Interviewer: The target is a HIT domain-containing protein from the Microgenomates group: MESCVFCKIAAGSLPAEKVYEDDEMIVIPDKNPAAAIHLLFISKSHGEEFHSVDPGKLARMLGKVREKIAELKMAYRVAMNGMGATLVSNHLHIHLLEKVSADRPV

The starting design is an 87-residue minibinder: MRDIEEYDDYIELEVDDEEYPNGRSVEEEVRLLKRELEEDEDFKDAELLVLGYDGGYYIAILSDKYSPEELKEKLERFLERFIKKHR

Computed backbone of the complex, before any changes:
């Protein structure tokens, strides 16, 4: 979609630092204040939700999340915001947050 | 340079890789902008994404409260206040 920010990033029309890319996903950092590491694992396809995406694709995306967690060995949170919980409608993305604490709400 | 680009669902605030007032780096400027946007009455409920690239940063700003045109006008006023405050 021409108006979707993640579509623009996936198509290359909005530049972003890509720390990983394959045929199905891109991984970019969300550059937050220095106290937290925040990676976005973004599907290259618009129109997918957690419950509707091909299960094999979802497993491969989560596999990349697992790899990054194993590399960093830090406190982490994995979160996924579906329709209504994010303004980026209908575009599957997974958050990996690092340097988090147990008292942080989801 | 801080430039605003309007799209159907969101606006972009471009922050070029330059030296900012008081010797702030582009990274420091972006962190300050993000923090003050999160505290601002017009933007505290917005969703913000901070995207880095070799020429600087973008802050993508999404809102369900305001049209893109309204959001752009509010961001322009926010930037005027921000620049004055941090000069």

How does it sit?

Designer: All structures here are modelled, so every effect on binding is a prediction, not a measurement. The binder's third strand makes backbone hydrogen bonds from Val50 to the target's Asp30 and Lys31, and from Gly52 to its Glu17. Binder Tyr10, Leu49, Leu51 and Tyr58 cover a largely hydrophobic patch spanning target Val5 to Pro15. The binder's first helix meets target Asn32 and Pro33, while its Glu47 reaches target Thr86 and Leu87.

Interviewer: What does the first replacement, p.Asp8Thr, do?

Designer: It ranks worse. The binder's loop residue Asp8 only grazes target Ser3, yet with threonine the model cannot place the binder reliably. So faint a contact doesn't explain that. The starting design remains the parent for the next round.

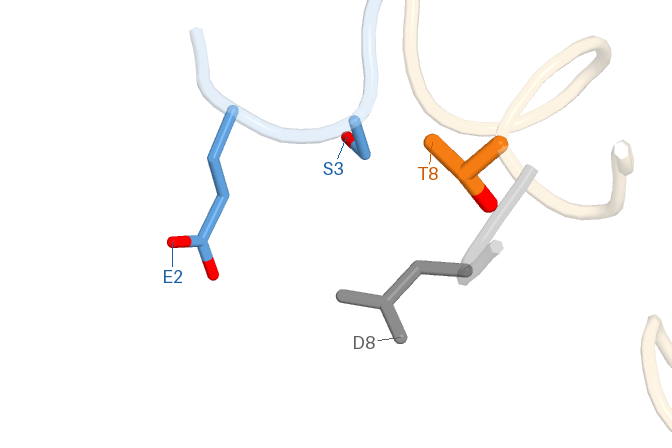
p.Asp8Thr laid onto the parent's pose near target Glu2 and Ser3, with the old side chain gray, the new one orange and target residues blue. In every panel, a dashed line is a polar contact in that particular model; the text counts only contacts that most of the models share.

Interviewer: And p.Glu47Ser/p.Ser63Asp?

Designer: That is a poorer predicted binder, and it is dropped. Binder Glu47 hydrogen-bonds to target Thr86 and the Leu87 backbone, while binder Ser63 just brushes Leu87. The variant has no dependable pose. Serine may be too short for those bonds, but either replacement could be responsible.

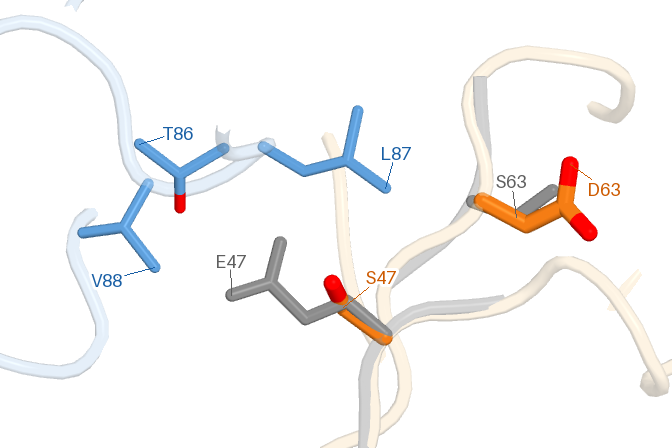
p.Glu47Ser/p.Ser63Asp laid onto the parent's pose beside target Thr86, Leu87 and Val88.

Interviewer: How does p.Tyr10Phe/p.Lys34Tyr fare?

Designer: It ranks better and becomes the parent. In the binder's loop, Phe10 keeps tyrosine's contacts with target Val5 and Lys8 and adds Leu14. On the binder's helix, Tyr34 rests against target Asn32 as lysine did, but also hydrogen-bonds to it. Binder Leu49 gains target Val5, and binder Val50 gains Asn32. Shedding a hydroxyl beside hydrophobic residues and adding a hydrogen bond could both help; the credit can't be divided.

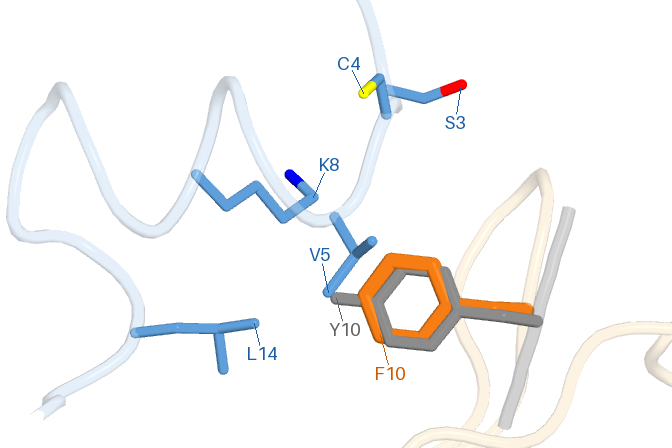
p.Tyr10Phe near target Val5, Lys8 and Leu14.

Interviewer: What about p.Glu12Tyr/p.Val50Gly/p.Leu51Ser/p.Leu62Phe?

Designer: It is expected to be a much weaker binder, so the parent stays. Binder Val50 lies against target Lys31 and Asn32, Leu51 against Ile9, and Leu62 against Leu87, while Glu12 hardly reaches Leu14. No convincing pose remains. Glycine may loosen the pairing strand and serine removes hydrophobic surface, though neither is tested alone.

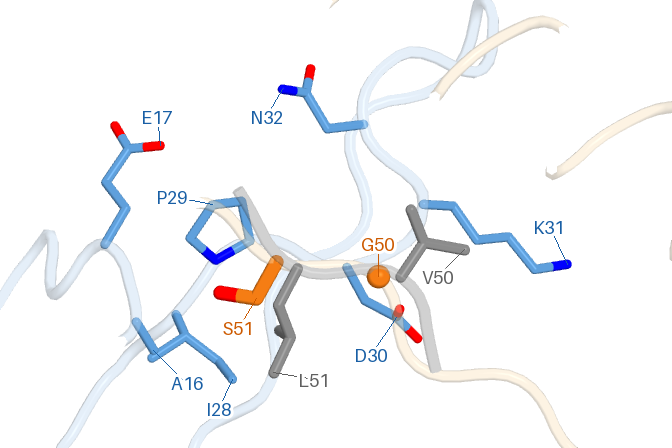
p.Val50Gly/p.Leu51Ser near target Ala16, Glu17 and Ile28 through Asn32.

Interviewer: What comes of p.Asp9Thr/p.Asp64Ile?

Designer: This pair ranks worse and is set aside. Binder Asp9 hydrogen-bonds to target Ser3, whereas threonine scarcely meets it, and binder Tyr7 loses its contact with target Lys8. At binder position 64, isoleucine touches target Leu87 just as aspartate does. That points tentatively to a loosened loop around position 9.

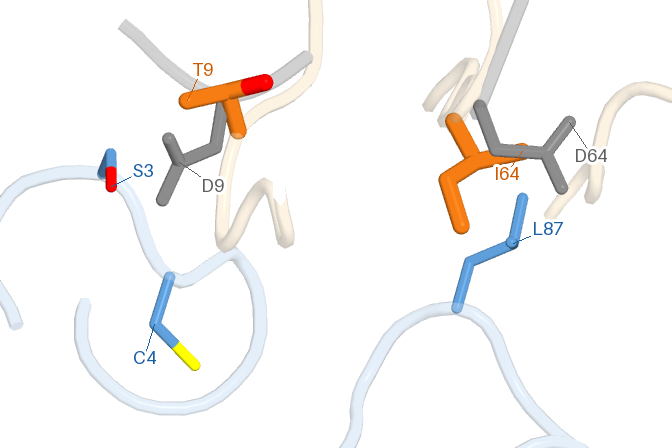
p.Asp9Thr/p.Asp64Ile with target Ser3, Cys4 and Leu87.

Interviewer: And p.Arg31Lys?

Designer: The ranking is essentially unchanged, and the parent keeps arginine. Both side chains reach from the binder's helix to target Pro33, so a long, flexible, positive residue of either kind seems to serve.

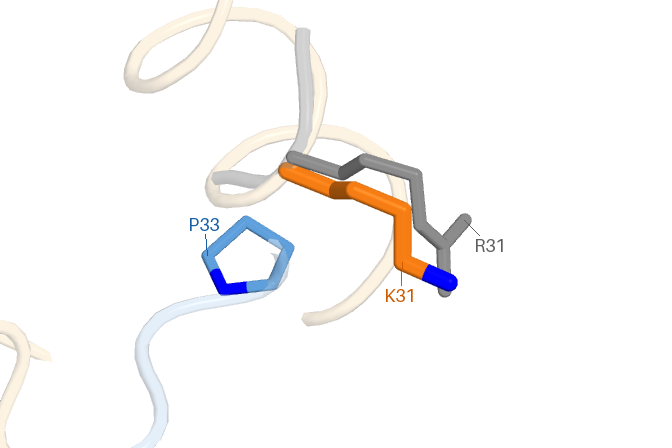
p.Arg31Lys beside target Pro33.

Interviewer: Where does p.Phe10Leu/p.Glu47Lys/p.Leu49Phe/p.Tyr53Asp land?

Designer: Far below the parent, as a much poorer predicted binder. The replacements disturb binder Phe10 on target Val5, Lys8 and Leu14, Glu47 on Thr86 and Leu87, Leu49 on Val5 and Phe6, and Tyr53 on Pro15. With so much altered and no trustworthy pose, no single cause stands out.

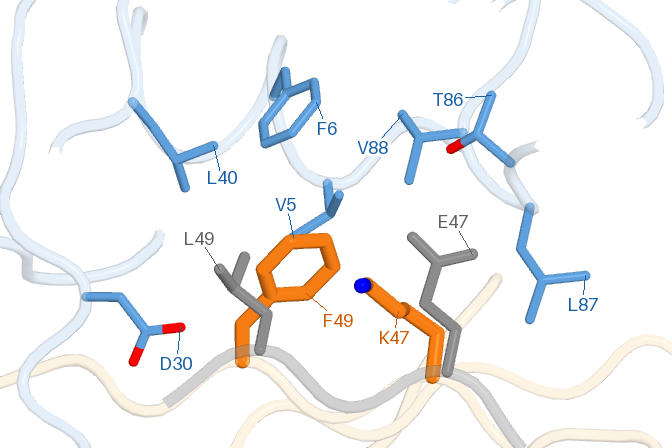
p.Leu49Phe/p.Glu47Lys near target Val5, Phe6, Thr86 and Leu87.

Interviewer: What about just p.Phe10Leu/p.Glu47Lys?

Designer: It also ranks far worse and is discarded. This pair is enough to leave the pose uncertain, even with binder Leu49 and Tyr53 intact. Leucine lacks the broad ring that spans target Val5, Lys8 and Leu14. Lysine reverses the charge and cannot accept hydrogen bonds as glutamate does. Either or both may matter.

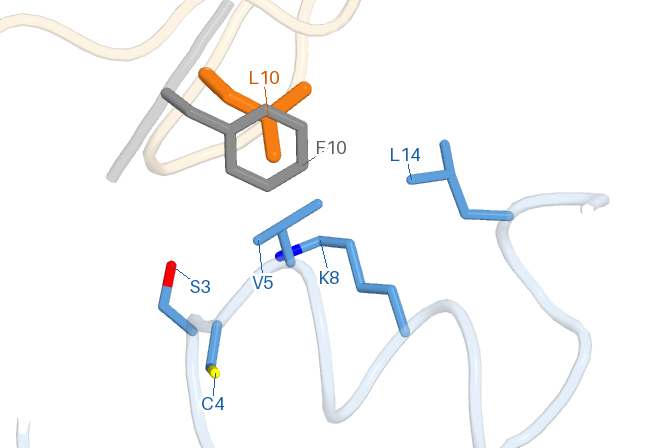
p.Phe10Leu near target Val5, Lys8 and Leu14.

Interviewer: How about p.Asp8Glu/p.Phe10His/p.Glu12Gln/p.Glu47Ser?

Designer: Expect a much weaker binder, which isn't carried forward. In the parent, binder Asp8 touches target Ser3 and binder Glu12 skims Leu14; the variant finds no clear placement. Histidine brings polarity to Phe10's hydrophobic site, and serine again shortens position 47. Those are plausible causes, but they aren't isolated.

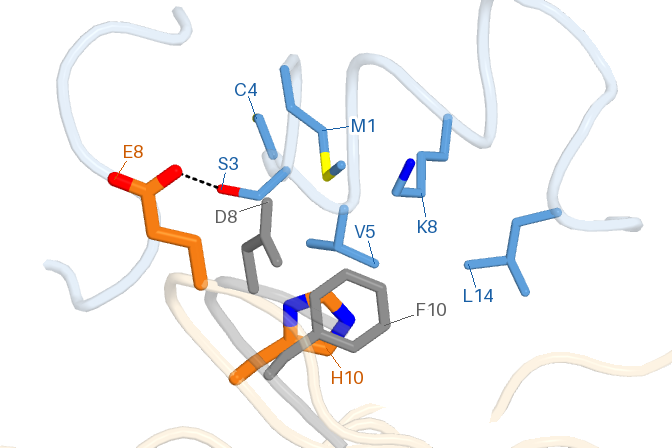
p.Phe10His/p.Asp8Glu near target Ser3, Val5, Lys8 and Leu14.

Interviewer: What happens with p.Leu49Ala?

Designer: It ranks far worse, so leucine stays. From the binder's third strand, Leu49 leans on target Val5 and Phe6, and trimming it alone leaves the model unsure of the pose. Its hydrophobic bulk probably fills space that a methyl group cannot.

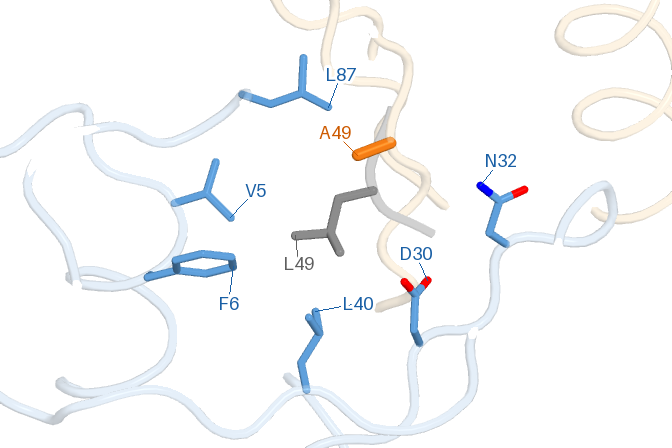
p.Leu49Ala near target Val5, Phe6, Asp30 and Leu40.

Interviewer: And p.Arg31Trp/p.Glu47Phe/p.Val50Asp/p.Tyr58Ile?

Designer: A much poorer predicted binder results, and the parent stands. Binder Arg31 touches target Pro33, Glu47 bonds to Thr86, Val50 pairs with Asp30 and Lys31, and Tyr58 covers Pro15 and bonds to its backbone. The variant lacks a reliable pose. Aspartate is a poor strand former and would sit near target Asp30, while phenylalanine and isoleucine give up side-chain hydrogen bonds. Any of these could contribute.

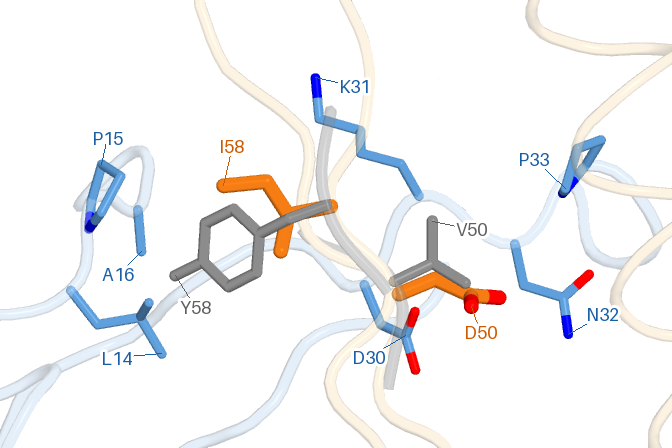
p.Val50Asp/p.Tyr58Ile near target Leu14, Pro15, Asp30 and Lys31.

Interviewer: What does p.Asp9Gly/p.Leu49Val/p.Tyr57Ile/p.Tyr58His give?

Designer: It ranks far worse and goes no further. Every replacement shrinks a contacting binder residue: Asp9 at target Ser3, Leu49 at Val5 and Phe6, Tyr57 at Lys31, and Tyr58 at Pro15. The combined loss may be why no pose is well defined.

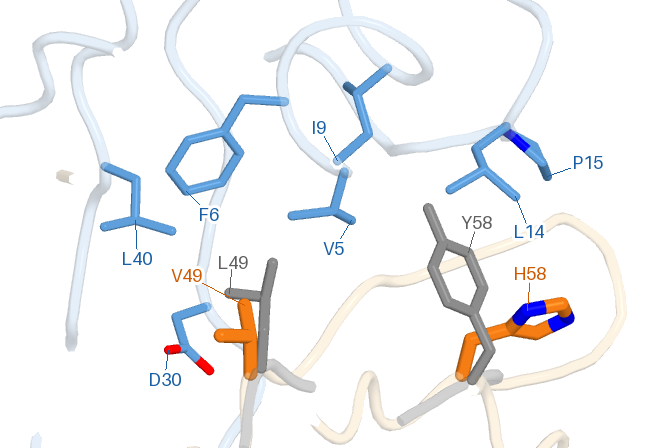
p.Leu49Val/p.Tyr58His laid onto the parent's pose near target Val5, Phe6, Leu14 and Pro15.

Interviewer: And p.Tyr58Phe by itself?

Designer: It ranks about level with the parent, which keeps tyrosine. On the binder's fourth strand, phenylalanine loses the hydrogen bond to target Pro15 but lies against both Pro15 and Leu14. Binder Leu51 gains target Leu14 and Ala16, while binder Leu49 leaves Val5 and Phe6. The hydroxyl appears dispensable, perhaps because the shifted packing compensates.

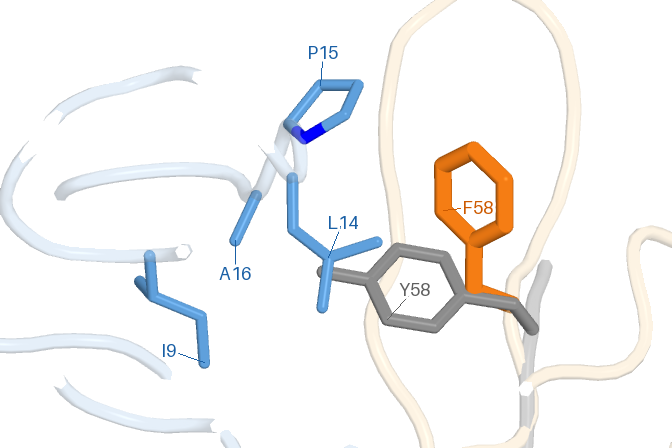
p.Tyr58Phe near target Ile9, Leu14, Pro15 and Ala16.

Interviewer: What about p.Leu51Ile?

Designer: This is a better predicted binder and the new parent. Binder position 51 trades contact with target Ile9 for Ala16. That swap alone doesn't explain the gain. Isoleucine branches close to the backbone and favors strands, so it may steady the segment between the backbone-bonded positions 50 and 52.

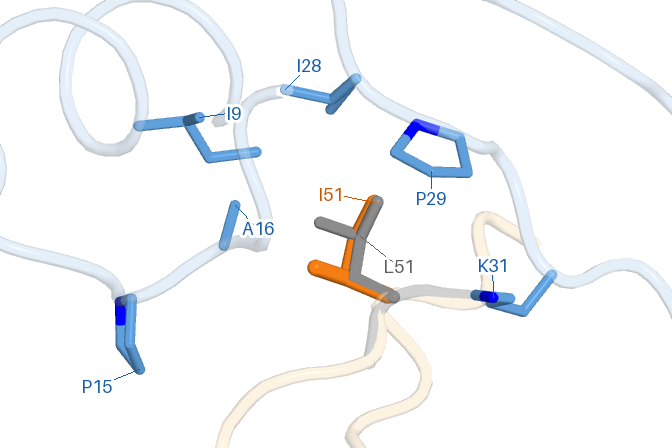
p.Leu51Ile near target Ile9, Ala16 and Pro29.

Interviewer: How does p.Ile51Val/p.Tyr58Trp compare?

Designer: It is expected to be a stronger binder, and both replacements carry forward. Binder Val51 keeps the branching and the contact with target Ala16. Binder Trp58 retains Leu14, Pro15 and the hydrogen bond to Pro15's backbone, and extends to Val5 and Ile9. Binder Glu47 picks up packing against target Leu87, while Leu49 loses Phe6. The larger ring may use room that valine frees, though their effects aren't separated.

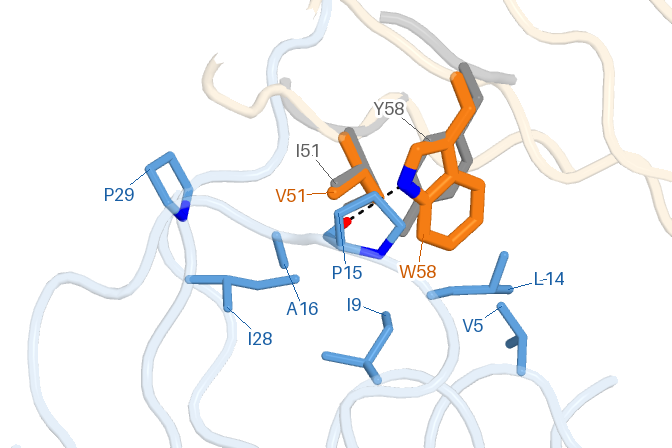
p.Tyr58Trp/p.Ile51Val near target Val5, Ile9, Leu14, Pro15 and Ala16.

Interviewer: And p.Glu12Thr/p.Val50Phe/p.Trp58Tyr/p.Asp64Glu?

Designer: It ranks better and takes over as parent. Binder Phe50 keeps the backbone bonds and extends its packing from target Lys31 to Asn32 and Pro33, which binder Arg35 now meets too. Returning to Tyr58 gives up target Val5 and Ile9, and packing is also lost between binder Glu47 and target Leu87, and binder Leu62 and target Val88. Binder Thr12 still only skims Leu14, and Glu64 still touches Leu87. The wider coverage around Pro33 is a likely source of the gain, but no variant isolates it.

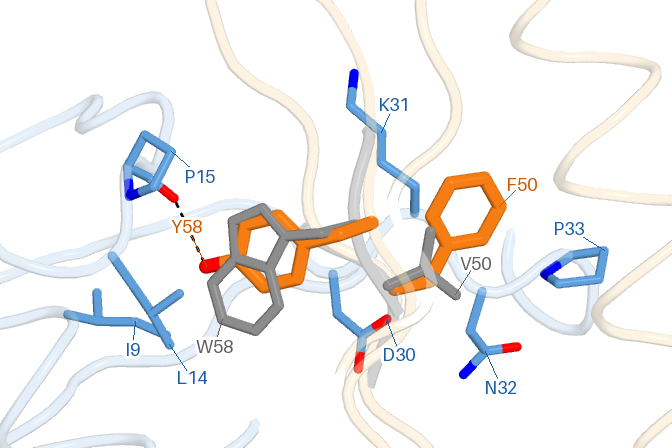
p.Val50Phe/p.Trp58Tyr near target Leu14, Pro15 and Asp30 through Pro33.

Interviewer: Which design is best overall?

Designer: That one, which ranks far better than the start and has a confidently predicted interface. It carries p.Tyr10Phe/p.Glu12Thr/p.Lys34Tyr/p.Val50Phe/p.Leu51Val/p.Asp64Glu.

Its sequence is: MRDIEEYDDFITLEVDDEEYPNGRSVEEEVRLLYRELEEDEDFKDAELLFVGYDGGYYIAILSEKYSPEELKEKLERFLERFIKKHR

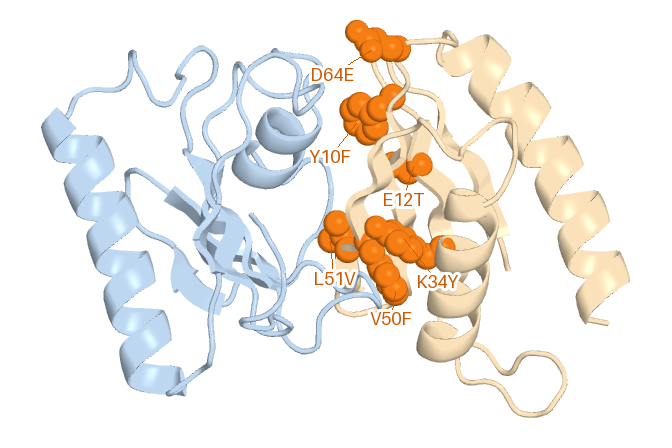
The whole final complex, with the target pale blue, the binder pale orange and side chains that differ from the start as orange spheres.

Interviewer: What does this target want from a binder?

Designer: The predictions favor a strand whose backbone bonds to target Asp30, Lys31 and Glu17 through binder positions 50 and 52. Along it, they favor leucine's bulk at 49, a hydrophobic residue at 50, and isoleucine or valine at 51 against target Ala16.

Aromatic rings suit the surrounding surface: binder Phe10 over target Val5, Lys8 and Leu14, Tyr34 by Asn32 and Pro33, and tyrosine, phenylalanine or tryptophan at 58 over Leu14 and Pro15. At the edges, the best design keeps binder Asp9 bonded to target Ser3 and Glu47 to Thr86 and Leu87.

The clearest things to avoid are alanine at binder position 49 and threonine at 8, each unfavorable alone. Replacing Glu47 or Asp9, losing Phe10's hydrophobic ring, or putting glycine or polar residues at 50 and 51 also looks risky, though that evidence comes only from combined replacements.